# Designing a nanobody against phosphoglycolate phosphatase

The target is phosphoglycolate phosphatase from an unclassified Okeania.

Target sequence: MAKIRLLKISKTENIQPEEIVYIGDEARDISASKKAKVKVIAVTWGFNSREVLSDYQPDALVDKPEELMAVINNF

Starting nanobody, numbered sequentially along its chain: QVQLVESGGGLVQAGGSLRLSCAASGSSSDYLLMGWYRQAPGKQRELVAAILFTGSIWYADSVKGRFTLSRDNAKNTVYLQMNSLKPEDTAVYYCNVLTDRPYWGQGTQVTVSS

In silico complex, binder last:
């Protein structure tokens, strides 16, 4: 089951699709985000392995939870 | 704003168990990560375990197999079951919740005597 969270990455009141970040742990999370033209962070400690997730070319791979905010802020 | 209520700390002999609880409440209910950090005297604060909104859980290597994190989504509460406790687990344990920003509990002391 794909589990995706949308995060606002813009500081303005106007939210565009390119200002939203998906976060997930499955390859299908990456595929869905690309179809929706939304950036995706894949976390490596969940359902799919790092190797599987990497093959789907997410915008970022995150290995540790404390890295998530830094990665979001770099978009 | 998010308020965190921690409970369950205390004194226990080595090999014993404790269960920590952290209930989150407030105006935000959109929790990206929930988990526990700990800080021993004279040491840096370290992440112990965290659960992502997807249900996926990360554990520090030092606690894998001994600690179990769980979440009750209806109550916005996370639990840390700490088994096979060692003196090295002695620390103040802090609940941490991440939304668009981090929120921290006040900390609860866990002391493991040899």
């Amino acid at each position: 089951m794909a589990k995706i969270r949308l995060l606002k990455i813009s500081k303005t009141e106007n939210i565009q699709p390119e200002e939203i970040v998906y976060i997930g742990d499955e390859a299908r999370d990456i595929s869905a985000s690309k179809k929706a033209k939304v950036k995706v962070i894949a976390v490596t400690w969940g359902f799919n392995s790092r190797e599987v997730l990497s093959d789907y070319q997410p915008d970022a791979l995150v290995d540790k939870p404390e890295e998530l905010m830094a990665v979001i802020n770099n978009f | 704003q998010v308020q965190l209520v921690e409970s369950g700390g205390g004194l226990v002999q080595a090999g014993g168990s404790l269960r920590l609880s952290c209930a989150a409440s407030g105006s935000s209910s959109d929790y990206l990560l929930m988990g526990w950090y700990r800080q021993a005297p004279g040491k840096q604060r370290e992440l112990v375990a965290a659960i992502l909104f997807t249900g996926s859980i990360w554990y520090a290597d030092s606690v894998k197999g001994r600690f179990t994190l769980s979440r009750d989504n209806a109550k916005n509460t996370v639990y840390l079951q700490m088994n096979s406790l060692k003196p090295e687990d002695t620390a103040v344990y802090y609940c941490n919740v991440l939304t668009d920003r981090p929120y921290w509990g006040q900390g609860t002391q866990v002391t493991v005597s040899s």

All structures here are computed, and the effect of each edit is deduced from a prediction rather than measured.

## The CDR2 region

Q: What does S56W do in the binder's CDR2?

A: Predicted binding is much weaker. Serine hydrogen-bonds to the target's D25, whereas the tryptophan variant has no reliable pose. The large ring probably cannot fit where a small hydroxyl sits.

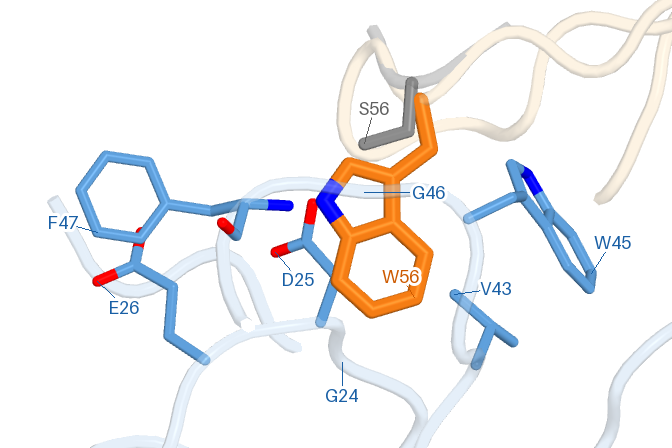
S56W overlaid on the parent's pose near target D25 and W45, with the old side chain gray, the new one orange and target residues blue. The close-ups each come from a single predicted structure, whose polar contacts are dashed; some don't hold up in repeat predictions, and the text doesn't count them.

Q: How does the CDR2 pair A50W/F53I fare?

A: The modelled interface deteriorates sharply. In the parent sequence, A50 rests against target P65, and F53 covers target K3, I4, R5 and I23. The variant cannot be placed with confidence. Crowding at 50, the missing ring at 53, or both could be responsible.

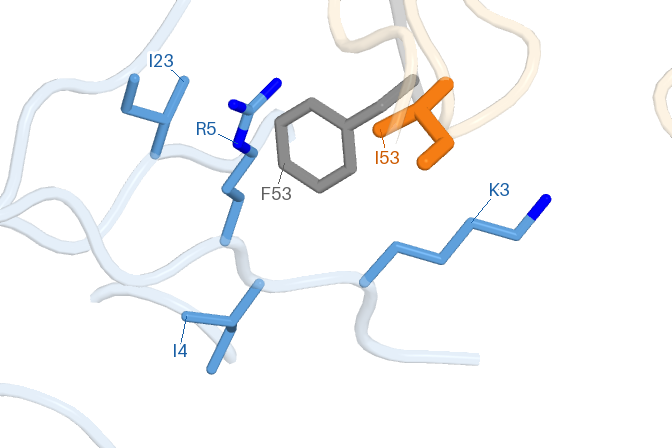
F53I overlaid on the parent's pose, with target K3, I4, R5 and I23.

Q: What happens with T54Y, also in CDR2?

A: Predicted binding is stronger, and this variant becomes the parent sequence. Threonine touches target K3 and hydrogen-bonds to it through the backbone. Tyrosine gives up that bond but lies against both K3 and I23, plausibly covering more nonpolar surface. Binder S56 gains a hydrogen bond to target W45, although CDR1 loses some packing.

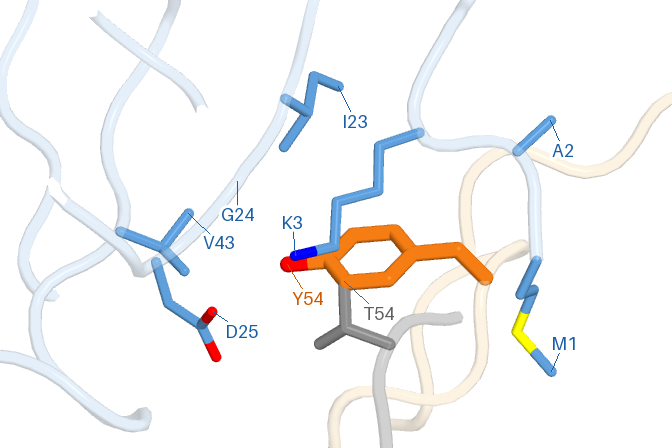
T54Y with target K3, I23 and G24.

Q: Does removing a methylene group with I57V matter?

A: The modelled interface improves, so V57 is carried forward. Both side chains only graze target W45, which does not explain the gain. The effect may be indirect: binder L52 trades target L68 for V43, and Y54 reaches G24, while F53 leaves R5.

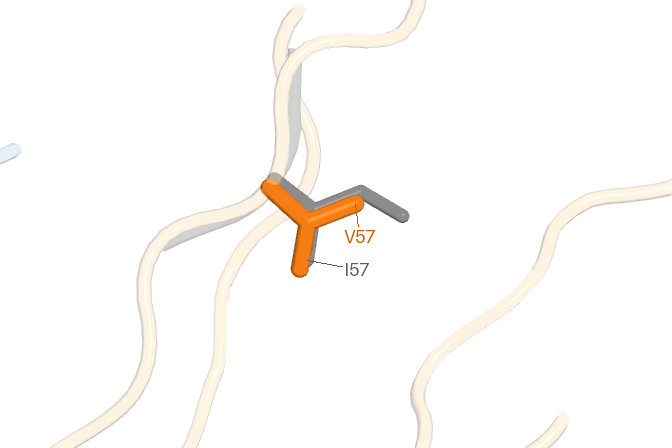
I57V, with no target residue close enough to be drawn.

## CDR1 and the neighboring CDR2 contacts

Q: What comes of L32F/L33Y in CDR1?

A: Predicted binding is stronger, and both edits join the parent sequence. L32 touches target R5, while F32 also reaches the hydrophobic I23 and I72. Y33 keeps leucine's contacts with target P65 and L68 and adds E66. A backbone hydrogen bond to target R5 passes from binder D30 to Y31, and W58 gains one to target D63. The rings seem to fill the space better, though this variant cannot divide the credit.

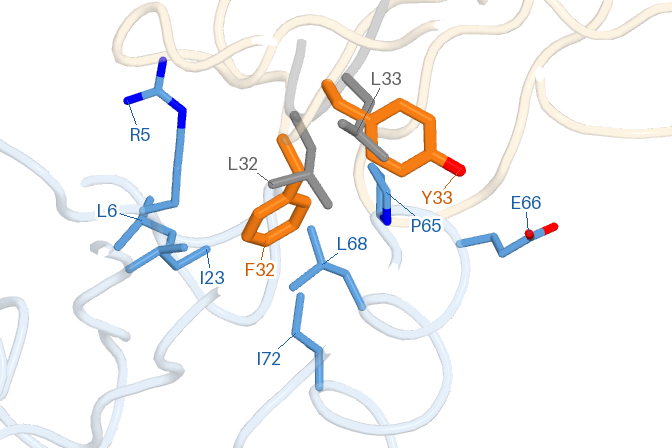
L32F/L33Y with target R5, I23, P65, E66, L68 and I72.

Q: What follows from Y31R, next door in CDR1?

A: Predicted binding is far weaker. Y31 makes the backbone hydrogen bond to target R5, and with arginine no dependable pose emerges. Tyrosine may help shape the loop, but the contacts leave the cause open.

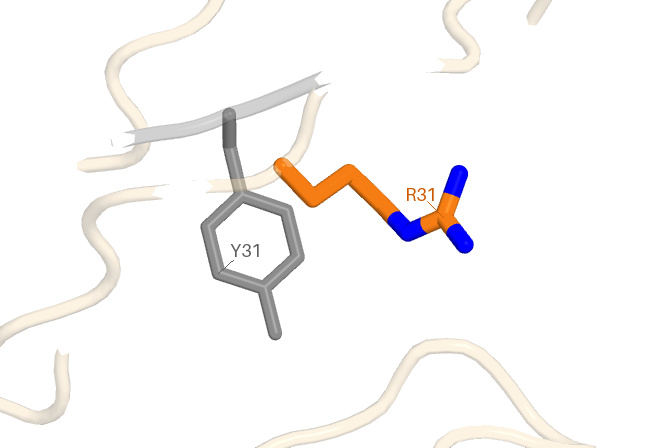
Y31R overlaid on the parent's pose, with no target residue near enough to show.

Q: How does CDR2 respond to Y54Q?

A: The modelled interface deteriorates greatly. Tyrosine lies against target M1, K3, I23 and G24, whereas glutamine only brushes A2, I23 and D25. Binder F53 also loses target I23. A flexible amide appears to be a poor substitute for the ring's broad face.

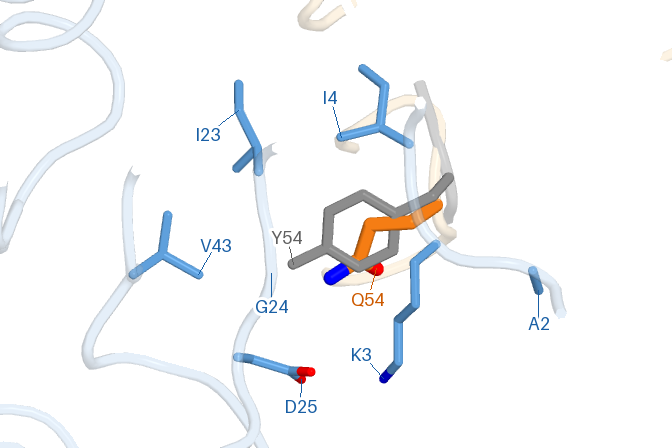
Y54Q with target A2, K3, I23 and D25.

Q: And A50M, at the base of CDR2?

A: Predicted binding is much weaker. Alanine's methyl group meets target P65, but the methionine variant finds no convincing pose. Together with the variant containing A50W, this suggests there is room only for a small side chain.

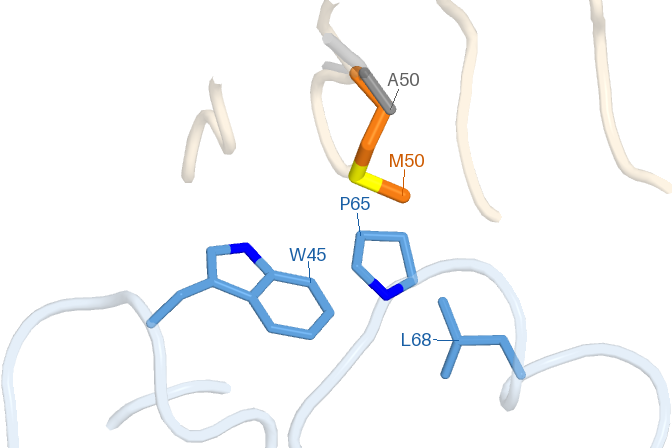
A50M with target W45, P65 and L68.

Q: What if Y33L restores the original leucine in CDR1?

A: The modelled interface deteriorates markedly. Leucine keeps target P65 but loses E66 and L68, and binder F53 and Y54 both come off target I23. Because F32 stays, this variant shows that Y33 matters in its own right here, probably through its reach along the target helix.

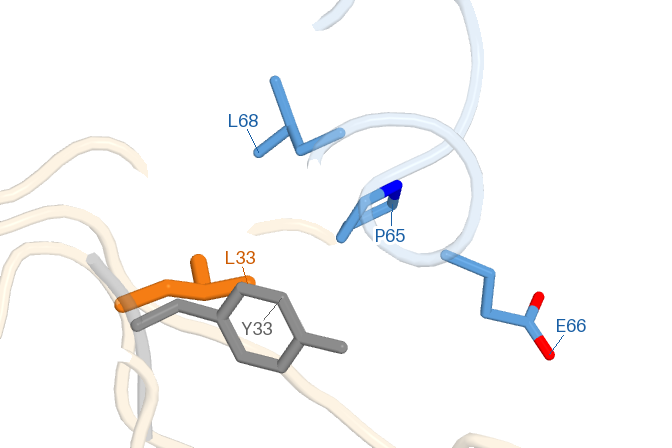
Y33L with target P65, E66 and L68.

Q: What does a negative charge in CDR1, Y31E, do?

A: Predicted binding is far weaker. The backbone hydrogen bond to target R5 disappears, glutamate makes no lasting contact, and the pose shifts. Since both charges fare badly here, losing tyrosine's support for the loop is a likelier explanation than the sign of the charge.

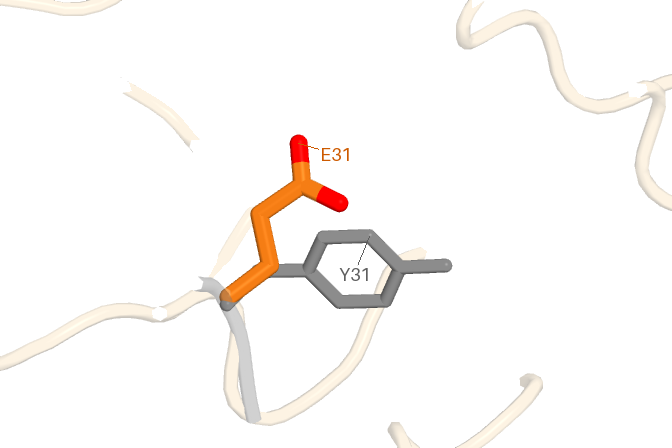
Y31E with the parent laid onto the variant's pose and no target residue near enough to show.

Q: How does swapping aromatics with W58Y in CDR2 turn out?

A: The modelled interface deteriorates severely. Tryptophan sits against target W45, K64 and P65 and hydrogen-bonds to the backbone of D63. With tyrosine, the pose is uncertain. The smaller ring presumably cannot reproduce that combination of coverage and bonding geometry.

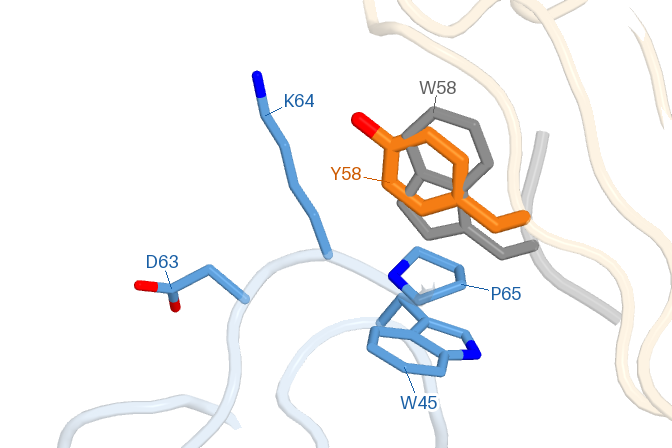
W58Y with target W45, D63, K64 and P65.

Q: What about F32H in CDR1?

A: Predicted binding is much weaker. Phenylalanine touches target R5, I23 and I72. In a shifted pose, histidine lies along I4, R5 and L6 and hydrogen-bonds to the backbone of I4 and R5. These polar contacts apparently do not repay the lost hydrophobic packing and Y31's lost backbone bond.

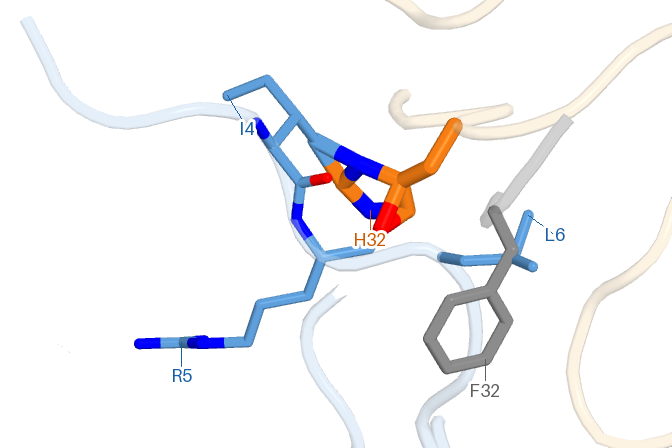
F32H with target I4, R5 and L6, the parent laid onto the variant's pose.

Q: What results from Y54K/S56T in CDR2?

A: Predicted binding is weaker. K54 abandons tyrosine's packing for salt bridges with target D25, E26 and D29. T56 touches and hydrogen-bonds to target D25, replacing serine's bond to W45. Meanwhile, binder F53 loses target K3 and R5. The charge pairing may not make up for the lost packing, but the edits cannot be judged separately.

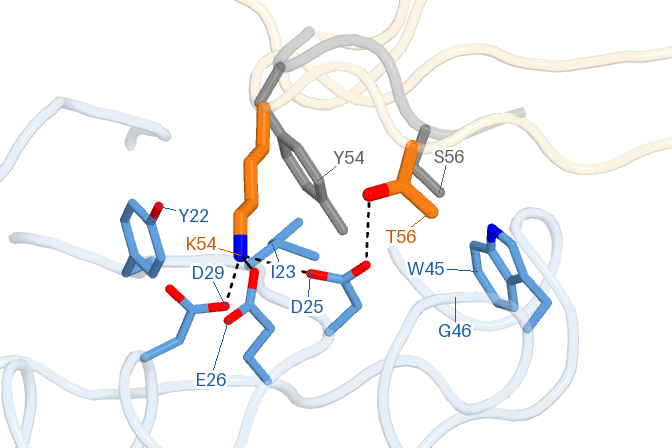
Y54K/S56T with target D25, E26, D29 and W45.

Q: What happens when F32G removes a CDR1 side chain?

A: The modelled interface deteriorates steeply. Glycine only skims target R5 and leaves I23 and I72. As with histidine, the pose moves and Y31's backbone bond goes, suggesting that a large nonpolar ring holds this loop in place.

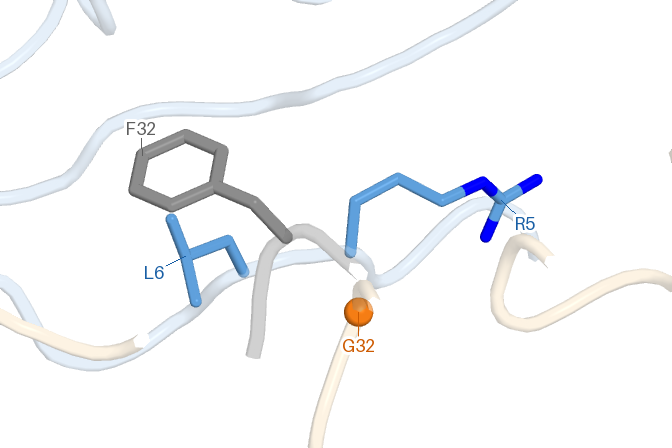
F32G with target R5 and L6, the parent laid onto the variant's pose.

## Around the target's P65–I72 helix

Q: How does Y33V/L98I, spanning CDR1 and CDR3, compare?

A: Predicted binding is far weaker. V33 has no stable contact where tyrosine meets target P65, E66 and L68. I98 still touches target M69, as leucine does. Given the Y33L result, position 33 is the likelier cause, though I98 may contribute.

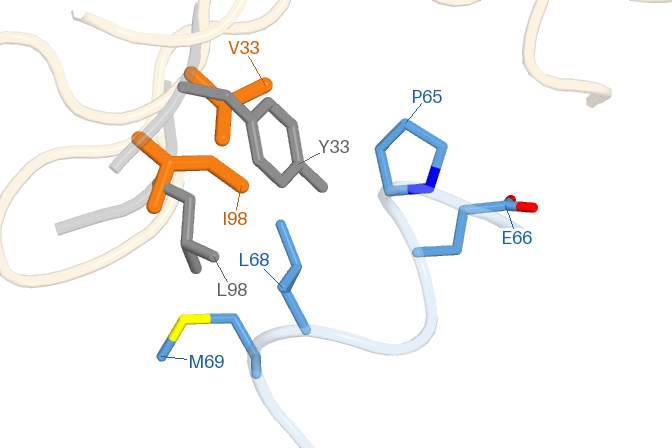
Y33V/L98I with target P65, E66, L68 and M69.

Q: What is the effect of F53L, over in CDR2?

A: The modelled interface deteriorates substantially. Leucine keeps no steady hold on target K3, I4, R5 or I23, all of which phenylalanine touches. Binder F32 also loses target R5, and Y33 loses L68 on the helix. Hydrophobicity alone seems insufficient without the flat ring, which also fits the variant containing F53I.

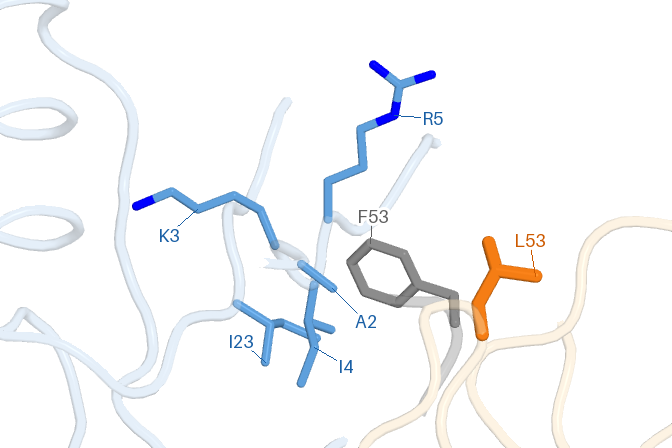
F53L with target K3, I4, R5 and I23.

Q: Where does L98F in CDR3 lead?

A: Predicted binding is much weaker. Both side chains touch target M69, but binder F32 now meets target L68 and M69, while Y33 loses L68 and Y31 loses its bond to R5. The extra bulk may disturb the fit of CDR1.

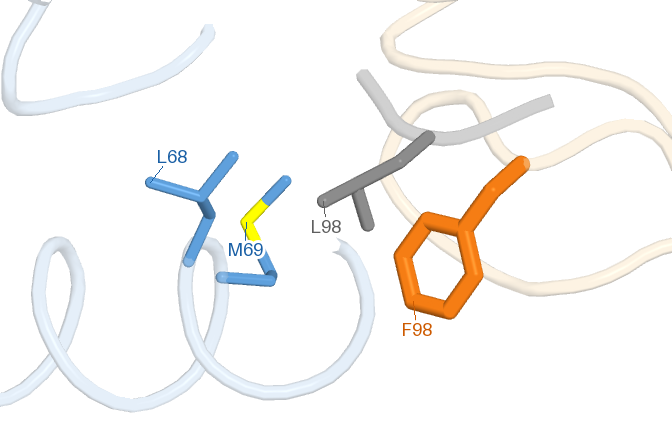
L98F with target L68 and M69.

## What this target wants from a binder

The best design carries L32F/L33Y/T54Y/I57V. Its modelled interface is confident, and its predicted binding is much stronger than at the start.

Best sequence: QVQLVESGGGLVQAGGSLRLSCAASGSSSDYFYMGWYRQAPGKQRELVAAILFYGSVWYADSVKGRFTLSRDNAKNTVYLQMNSLKPEDTAVYYCNVLTDRPYWGQGTQVTVSS

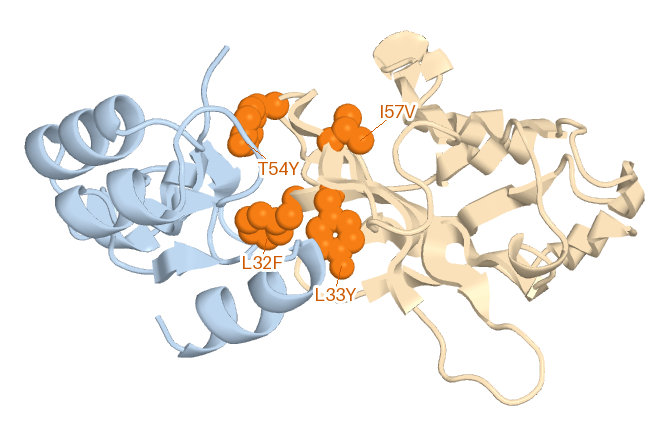
The whole complex, with the target pale blue, the binder pale orange and side chains that differ from the start as orange spheres.

The predictions favor aromatic side chains at the core of the interface. Binder F32, F53 and Y54 gather around target I23 and the K3–R5 stretch, with F32 reaching I72. Binder Y33 lies along target P65, E66 and L68, while W58 spans W45 and P65 and hydrogen-bonds to the D63 backbone. Tyrosine is also preferred at binder 31, where the contact with target R5 is a backbone bond.

Elsewhere the binder does best with modest side chains: alanine at 50 against target P65, serine at 56 beside W45, valine at 57, and leucine at 98 on M69. The predictions argue against added bulk at 50, 56 or 98, a charge at 31, and smaller or more polar replacements for the core rings, even when these offer new hydrogen bonds or salt bridges.